# Reading a Binder Interface, Edit by Edit

The target is a type III secretion chaperone of the CesT family from Candidatus Competibacteraceae; the sequence shown may be one domain of it.

Target sequence: MHFNEAMQQLADRIGFDGLRPDPRGEYSLVFDDDLKVRCAPIGKSLLLRGSIGPRATHPPQAEDQLKKLLRHSLATMKDHPEIVSLDPAGDEFILHRTLALEDARIDDLEQALGDYLNRLEYWRRLCGGTARREPALPLLFP

Starting binder sequence: NKKDLRNLLIRIKAQILNLLAPLEEEDEDEYIDVYFNGKLVEVFDVESSTGSKARVRIKAKEKGDKIVFDVDIKGELNGEEYDLEFEVEIPQ

A model of the two together, with the target as the first chain:
């Protein structure tokens, strides 16, 4: 499956009308008005990228944020293929995943996008450091 | 199983570097297979393209069916030093 074909099939499956690439050949998917995923070709693969939040600029908050991201990413890395990274400019944290497109089935790509979105929401909540009172089972590491 | 522990440490190092600085391509060779009372110790330095610096120290200890990693990161951001310490337990 080629990249633009994969993007069109995903758009059809998730109900995005009029999805078009930008001048660099990349696509932007927006869910629920604030959950943004960029899709780019990389070799024979699809790269998913999304911001999980800005790096805090106040030093005590930046330390707490970094510690949280490190602890949780290390604790779950065997169970999840997505990677949390600091962007090259050092301004924000990103969640990314590469999906092989050669011999890919659209059902597998749709599943991977769904899994990615779930993890993107998880990381955005964690990165923001909100006082949200939602029960979350995997946050209970000692 | 020493190979599994070493492979896991490689992944841990890579993930720490993902969050601290962009990696520059170079050969691996800073792994120190030093076992001290059943602990594997690793030390490496990080410098981002924006000039941020950190030193990472990792100690590993097998504990039943888990591996406990003690991570110490000493770094500098905008001229202010920080020192992060935490443990992570990872099932084998």
């Amino acid at each position: 499956m080629h990249f633009n074909e994969a993007m069109q099939q995903l758009a059809d499956r998730i109900g995005f009308d009029g999805l078009r690439p930008d001048p660099r050949g990349e696509y932007s998917l927006v869910f629920d008005d604030d959950l943004k995923v960029r899709c780019a070709p990389i070799g024979k693969s699809l790269l998913l990228r999304g911001s999980i939040g800005p790096r805090a600029t106040h030093p005590p908050q930046a330390e707490d944020q970094l510690k949280k991201l490190l602890r949780h990413s290390l604790a779950t890395m065997k169970d999840h293929p997505e990677i949390v990274s600091l962007d090259p400019a050092g301004d924000e944290f990103i969640l990314h995943r590469t999906l092989a497109l050669e011999d890919a089935r659209i059902d597998d790509l749709e599943q991977a996008l769904g899994d990615y979105l779930n993890r993107l929401e998880y990381w955005r909540r964690l990165c923001g450091g909100t006082a949200r009172r939602e029960p979350a089972l995997p946050l209970l590491f000692p | 199983n020493k190979k599994d522990l070493r492979n896991l440490l490689i992944r841990i190092k890579a993930q720490i570097l993902n969050l601290l600085a962009p990696l520059e391509e170079e050969d691996e060779d800073e792994y120190i297979d030093v076992y001290f009372n059943g602990k594997l110790v690793e030390v490496f330095d990080v410098e981002s393209s924006t000039g941020s610096k950190a030193r990472v120290r990792i100690k590993a200890k097998e504990k039943g069916d888990k591996i406990v990693f003690d991570v110490d990161i000493k770094g500098e951001l905008n001229g202010e030093e920080y020192d992060l310490e935490f443990e992570v337990e990872i099932p084998q």

Every structure and every binding effect below is computed by a model; none has been measured.

## 1. N18Q, L19F, L20F

The first baseline is the starting design, and these three edits all fall on the binder's first helix. With N18Q, L19F and L20F, the candidate is predicted to bind the target more tightly. It becomes the baseline; from here on, only a candidate predicted to beat the baseline replaces it.

Before the edits, the binder's L19 sits among the target's L69, L70, V84, S85 and F93. F19 keeps most of these and adds L66, while giving up S85. Q18 still touches S85, now reaches I83, and keeps its backbone pairing with L86. F20, like L20, only grazes the target. A likely reason for the gain is that a large aromatic ring suits this hydrophobic patch, though the three edits are not separated.

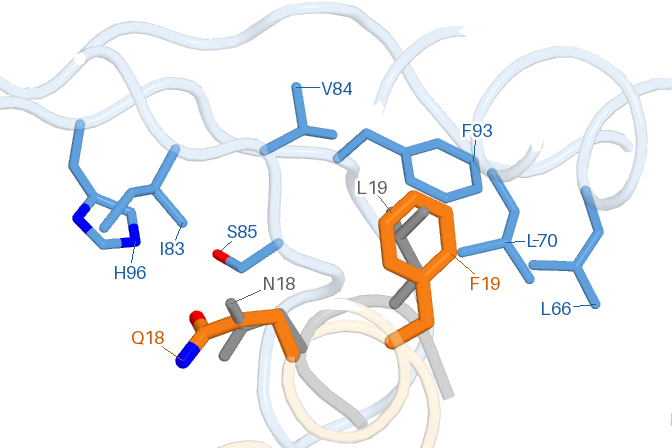
Close-up of N18Q and L19F near target residues L66, L70, I83, V84, S85, F93 and H96, with the old side chains gray, the new ones orange and the target blue. Here and below, any dashes link polar atoms that lie close in one sampled model; only those that persist from model to model count as bonds in the text.

## 2. L23F, L77I, L84E

Modeling suggests that, upon L23F, L77I and L84E, the candidate loses much of its affinity for the target. The baseline stays.

In the baseline, L23 rests on the target's P88 from a loop, L77 lies against R55 and L86, and L84, on the last strand, covers E63 and L66. The model places none of the three replacements reliably, so there are no new contacts to read. One plausible problem is charge: E84 would put an acid where the target already has the acidic E63.

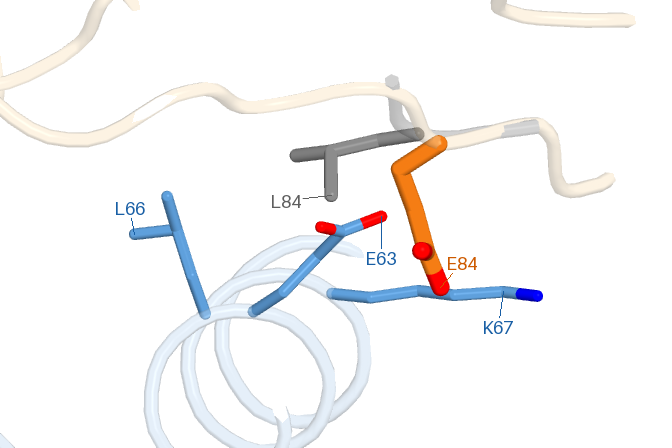
Close-up of L84E, laid onto the earlier design's pose, with target residues E63, L66 and K67.

## 3. Q15F, E81M

Q15F and E81M leave the candidate a far weaker binder, by prediction, and neither is kept.

On the first helix, the side chain of Q15 hydrogen-bonds to the backbone of the target's V84 and also touches S73 and L74. F15 still covers S73 and L74, but the hydrogen bond is gone. Nearby, Q18 loses its backbone pairing with L86. E81 only grazes E63 to begin with, and M81 has no steady contact at all. The probable cost is at position 15, where phenylalanine's side chain cannot form the hydrogen bond that glutamine's does.

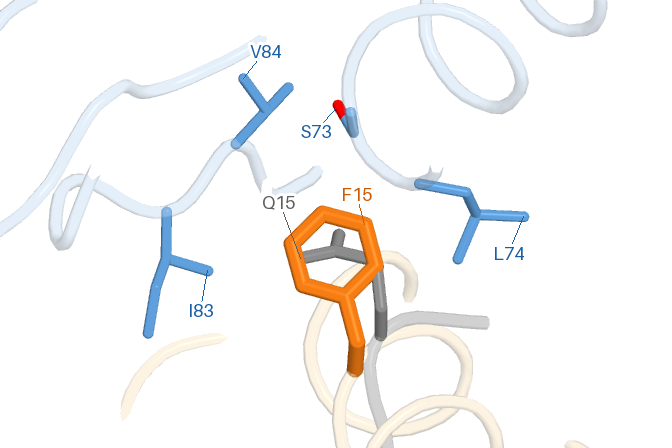
Close-up of Q15F with target residues S73, L74, I83 and V84.

## 4. F19I, E80Y, Y82H

The baseline is changed by F19I, E80Y and Y82H. What follows for predicted binding is impairment, and the baseline stands.

I19 gives up the target's L69 and F93, keeps L66, L70 and V84, and picks up S85. On the last strand, E80 has a salt bridge with R55 and rests on P59; Y80 keeps only P59. H82 holds on to E63, adds L66 and hydrogen-bonds to R55. Isoleucine is smaller than phenylalanine and has no ring, which may explain part of the loss, but three edits share the result.

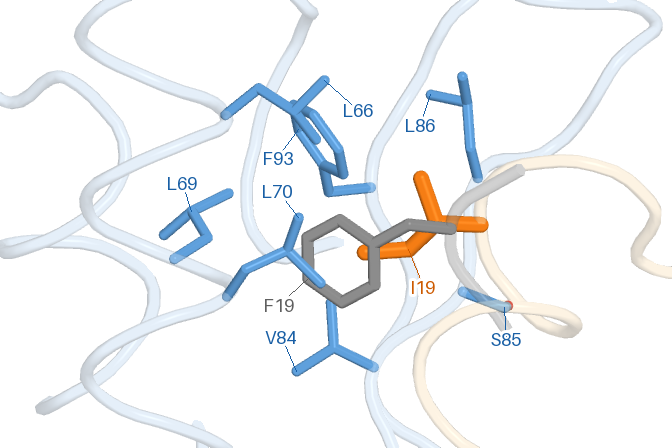
Close-up of F19I with target residues L66, L69, L70, V84, S85, L86 and F93.

## 5. I12L, L77D

Change: I12L and L77D. Predicted effect on the binder's hold on the target: much looser. The baseline is unchanged.

L12 touches the same target residues as I12 did, L74 and M77. Position 77 changes more. L77 lies against R55 and L86, whereas D77 forms a salt bridge with R55 and leaves L86. At the same time E80 loses its own salt bridge with R55. The new charge therefore seems to replace an existing partner for R55 while sacrificing hydrophobic contact.

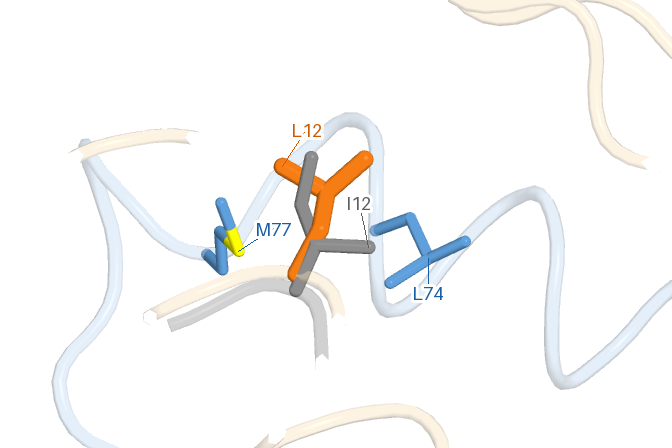
Close-up of I12L with target residues L74 and M77.

## 6. F19Y, P22D

With F19Y and P22D, the candidate appears, in the model, to bind the target less tightly. Both edits are dropped.

Y19 keeps every contact F19 had and adds S73, with hydrogen bonds to S73 and to the backbone of L69. D22, in the loop after the helix, rests on P88, which P22 only grazed; L23 meanwhile lets go of P88. The contacts at position 19 look richer, so they do not explain the decline. Perhaps a polar hydroxyl among mostly hydrophobic neighbors costs more than its hydrogen bonds return.

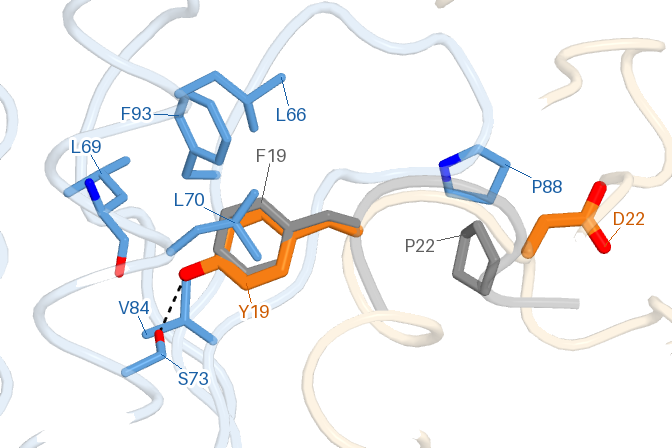
Close-up of F19Y and P22D with target residues L66, L69, L70, S73, V84, P88 and F93.

## 7. Q18L, I73R, L84H

Modeling suggests that, upon Q18L, I73R and L84H, the candidate loses a great deal of affinity for the target. The baseline holds.

Q18 touches I83 and S85 and pairs through its backbone with L86. I73 grazes L70, and L84 covers E63 and L66. With the edits in place, none of the three positions is modeled dependably. It may matter that R73 and H84 both bring polar side chains toward target leucines, but the contacts cannot confirm it.

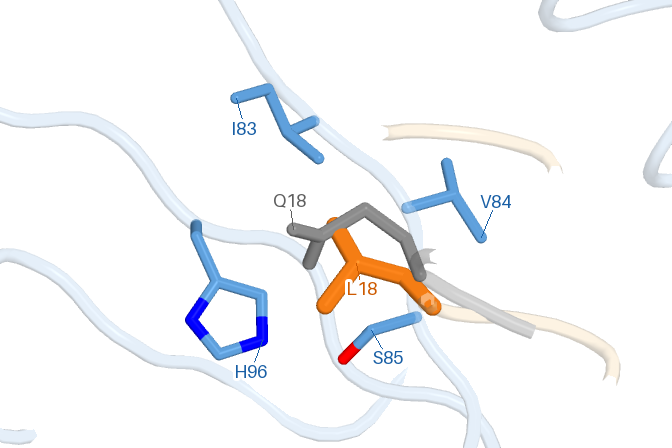
Close-up of Q18L with target residues I83, V84, S85 and H96.

## 8. F19W, E80G

F19W and E80G leave the candidate a much weaker binder, by prediction. Neither is carried forward.

W19 keeps all of F19's contacts, adds S85, and hydrogen-bonds to the backbone of V84. G80 has no side chain, so the salt bridge with R55 and the contact with P59 both disappear. Q18 also loses its backbone pairing with L86. More contacts at position 19 evidently do not guarantee a better prediction, and the two edits cannot be told apart here.

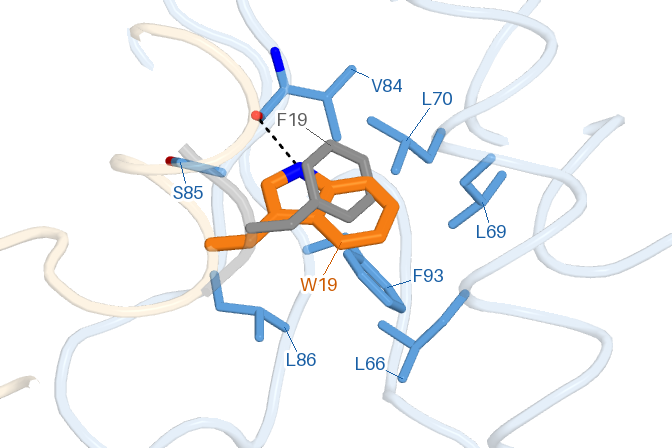
Close-up of F19W with target residues L66, L69, L70, V84, S85, L86 and F93.

## 9. I73L, F86L

The baseline is changed by I73L and F86L. What follows for predicted binding is severe impairment, so the baseline remains.

L73 grazes the target's L70 just as I73 did. On the last strand, F86 spans K67, L70, R71 and L74, while L86 reaches only K67 and L70. The smaller, non-aromatic side chain probably covers too little of this surface. Position 73 changes little in the model, which points toward 86 without proving it.

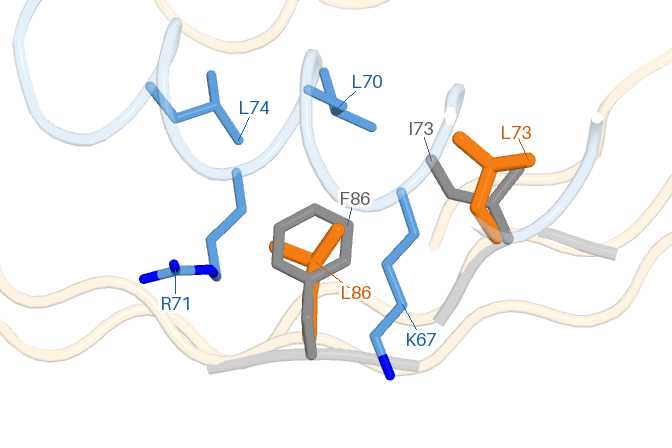
Close-up of I73L and F86L with target residues K67, L70, R71 and L74.

## 10. Q18L, F19L

Change: Q18L and F19L. Predicted effect on the binder's hold on the target: far looser. The baseline is kept.

L19 restores the starting residue: it regains S85 and loses L66. L18 gives up I83 but keeps S85 and the backbone pairing with L86. Elsewhere, R11 leaves K78, I12 leaves M77 and L23 leaves P88. As in the earlier isoleucine candidate, losing the aromatic ring at 19 may hurt, but Q18L shares the outcome.

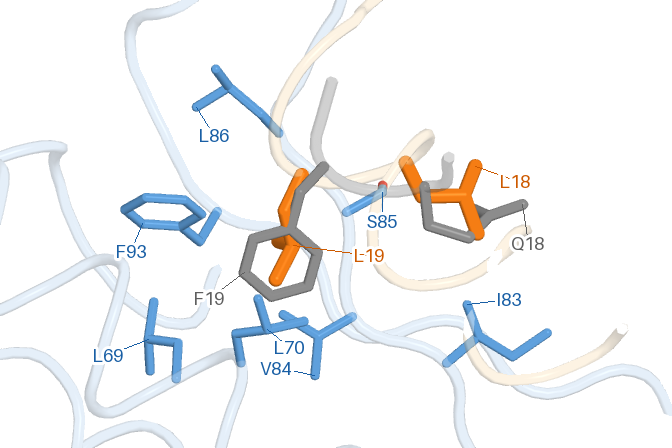
Close-up of Q18L and F19L with target residues L69, L70, I83, V84, S85, L86 and F93.

## 11. I90W, Q92W

With I90W and Q92W, the candidate is predicted to bind the target less tightly. The baseline stays in place.

Near the binder's end, I90 touches only K78. W90 covers L74, M77 and K78 and hydrogen-bonds to the backbone of L74. In exchange, W92 loses the backbone hydrogen bond that Q92 made to K78, L8 and R11 leave K78, and I12 leaves M77. The bulk of W90 may be crowding out neighbors that already use this surface.

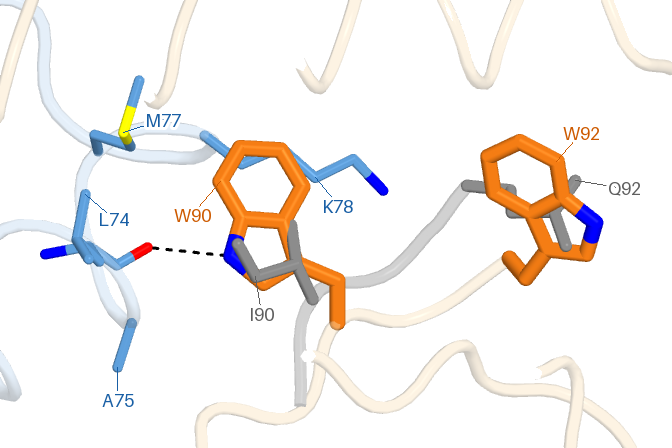
Close-up of I90W and Q92W with target residues L74, A75, M77 and K78.

## 12. F86N, E87Y

Modeling suggests that, upon F86N and E87Y, the candidate loses most of its advantage in affinity for the target. Neither edit is retained.

N86 keeps R71 and L74 but drops K67 and L70. Y87 loses the backbone hydrogen bond that E87 makes to R71. Q18's backbone pairing with L86 also goes. Asparagine is small and polar, so it is probably a poor substitute for phenylalanine beside L70 and L74.

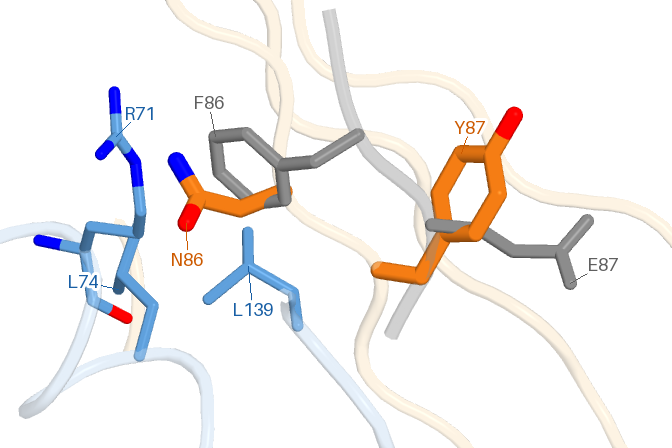
Close-up of F86N and E87Y, with the old binder laid onto the new pose and target residues R71, L74 and L139.

## 13. I73Q, E85D, E87R

I73Q, E85D and E87R leave the candidate a far weaker binder, by prediction, and the baseline survives.

I73 grazes L70, E85 grazes K67, and E87 hydrogen-bonds to R71 through its backbone. The model gives no trustworthy position for any of the replacements. E85D preserves the negative charge, but E87R sets a positive charge near the target's positive R71, and repulsion there is a reasonable suspicion.

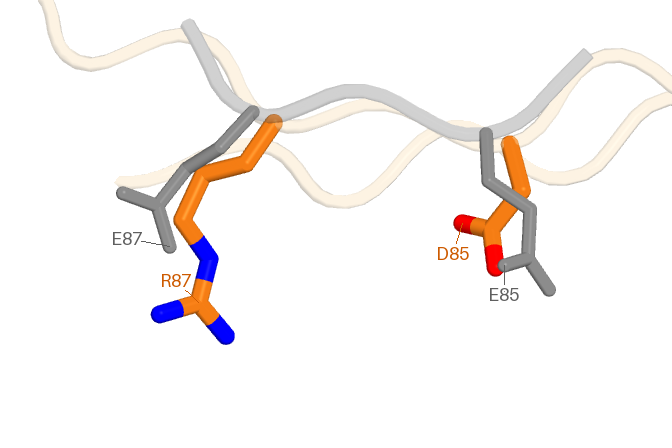
Close-up of E85D and E87R, with no target residue close enough to be drawn.

## 14. L23I, Q92D

The baseline is changed by L23I and Q92D. What follows for predicted binding is impairment, and both edits are set aside.

L23 rests on P88; I23 has no steady contact with the target. D92 keeps the backbone hydrogen bond to K78 that Q92 made. The lost hydrophobic contact with P88 is the only visible change at the edited positions, so it is the likelier cause, though not an isolated one.

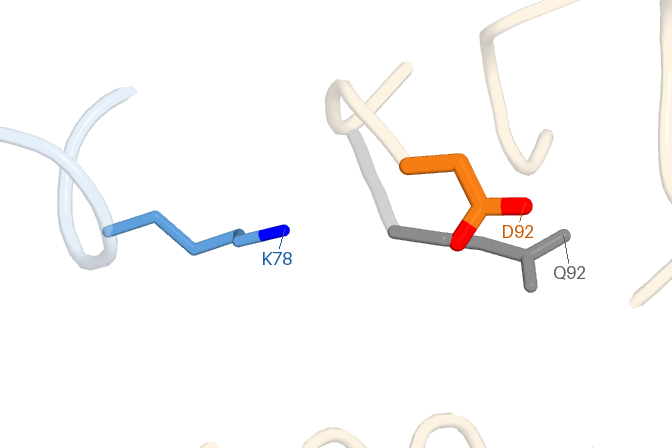
Close-up of Q92D with target residue K78.

## 15. Q15F, N78F, E80H

Change: Q15F, N78F and E80H. Predicted effect on the binder's hold on the target: much looser. The baseline stays.

F15 touches S73, L74 and M77 but again lacks the hydrogen bond to the backbone of V84. F78 gains R55 and L86 while losing N78's hydrogen bond to the backbone of A89. H80 keeps P59 without the salt bridge to R55. Q18 loses both S85 and its pairing with L86. Replacing hydrogen-bonding side chains with phenylalanine is a plausible common fault.

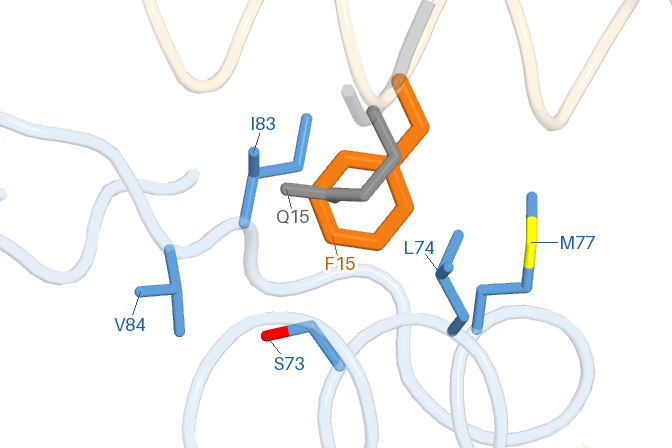
Close-up of Q15F with target residues S73, L74, M77, I83 and V84.

## 16. F19W, P22K, P91N

With F19W, P22K and P91N, the candidate is predicted to bind the target far less tightly. None of the three is adopted.

F19 fills the patch formed by L66, L69, L70, V84 and F93. P22 grazes L86, D87 and P88, and P91 makes a backbone hydrogen bond to K78. The replacements cannot be placed with confidence, so the contacts do not explain the result.

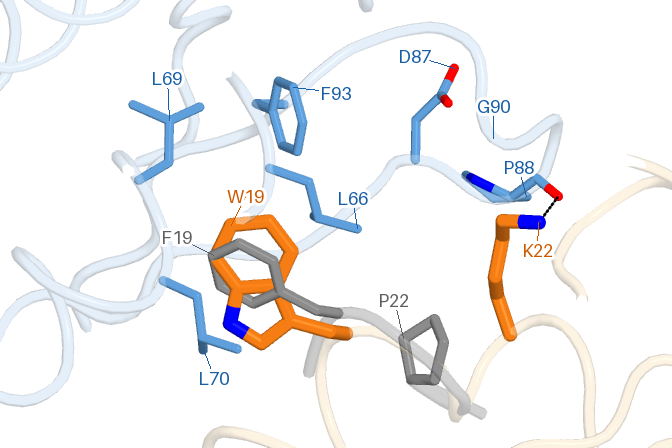
Close-up of F19W and P22K with target residues L66, L69, L70, D87, P88, G90 and F93.

## 17. D83P, E87Q

Modeling suggests that, upon D83P and E87Q, the candidate gains affinity for the target. Both edits are carried forward into a new baseline.

On the last strand, D83 only grazes the target's E63, whereas P83 rests against it. Q87 now merely grazes R71, without E87's backbone hydrogen bond. E80 also loses its salt bridge with R55, and L84 leaves E63. The gain thus comes despite lost contacts; removing an acid beside the acidic E63 may help, but E87Q could contribute too.

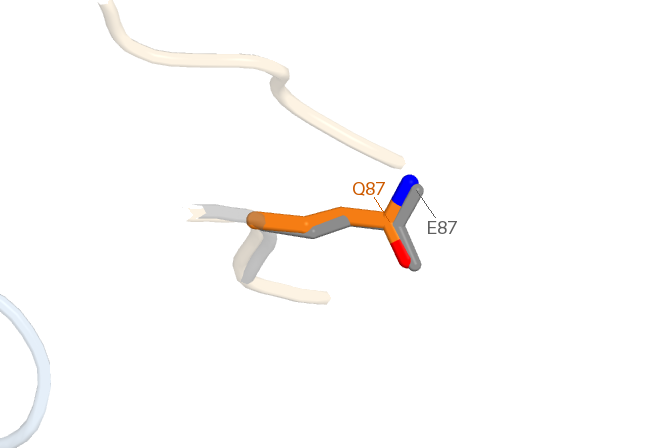
Close-up of E87Q, with no target residue close enough to be drawn.

## The overall best and what this target wants

The overall best candidate carries N18Q, L19F, L20F, D83P and E87Q, and is predicted to bind more tightly than the starting design.

Final binder sequence: NKKDLRNLLIRIKAQILQFFAPLEEEDEDEYIDVYFNGKLVEVFDVESSTGSKARVRIKAKEKGDKIVFDVDIKGELNGEEYPLEFQVEIPQ

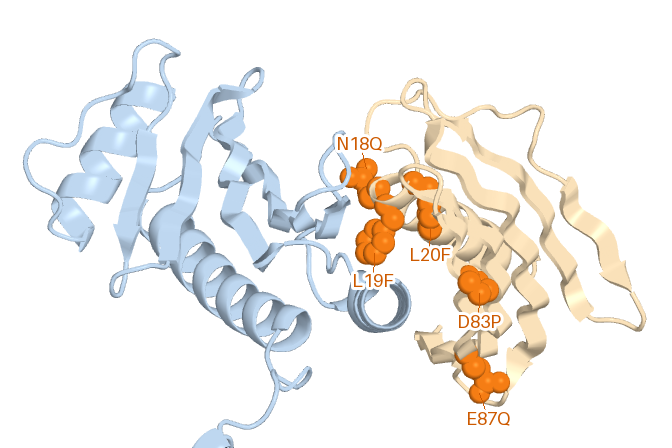
The whole final complex, with the target pale blue, the binder pale orange and the side chains that differ from the start shown as orange spheres.

The predictions favor a binder that lays one helix and its last strand over the target's hydrophobic surface. On the helix, position 19 favors phenylalanine among L66, L69, L70, V84 and F93: candidates with isoleucine, leucine, tyrosine or tryptophan all fall short, though always alongside other edits. Position 15 favors glutamine, whose side chain reaches the backbone of V84; phenylalanine fails in both candidates that carry it. Glutamine also serves well at 18, while I12 and I16 supply hydrophobic contact with L74 and L70.

On the last strand, position 86 favors phenylalanine across K67, L70, R71 and L74; leucine and asparagine both accompany large losses. Leucine looks preferable at 84, near L66, to glutamate or histidine. V88 adds contact with L74 and A75, and P91 a backbone hydrogen bond to K78.

Things to avoid, with due doubt because edits were combined, are extra acids beside E63, a positive charge near R71, and polar or charged replacements for hydrophobic side chains that face the target's leucines. The salt bridge between E80 and R55 appears dispensable, since the best candidate lacks it. Nor is a longer list of contacts a reliable guide: tyrosine and tryptophan at 19 both add contacts in candidates predicted to bind less well.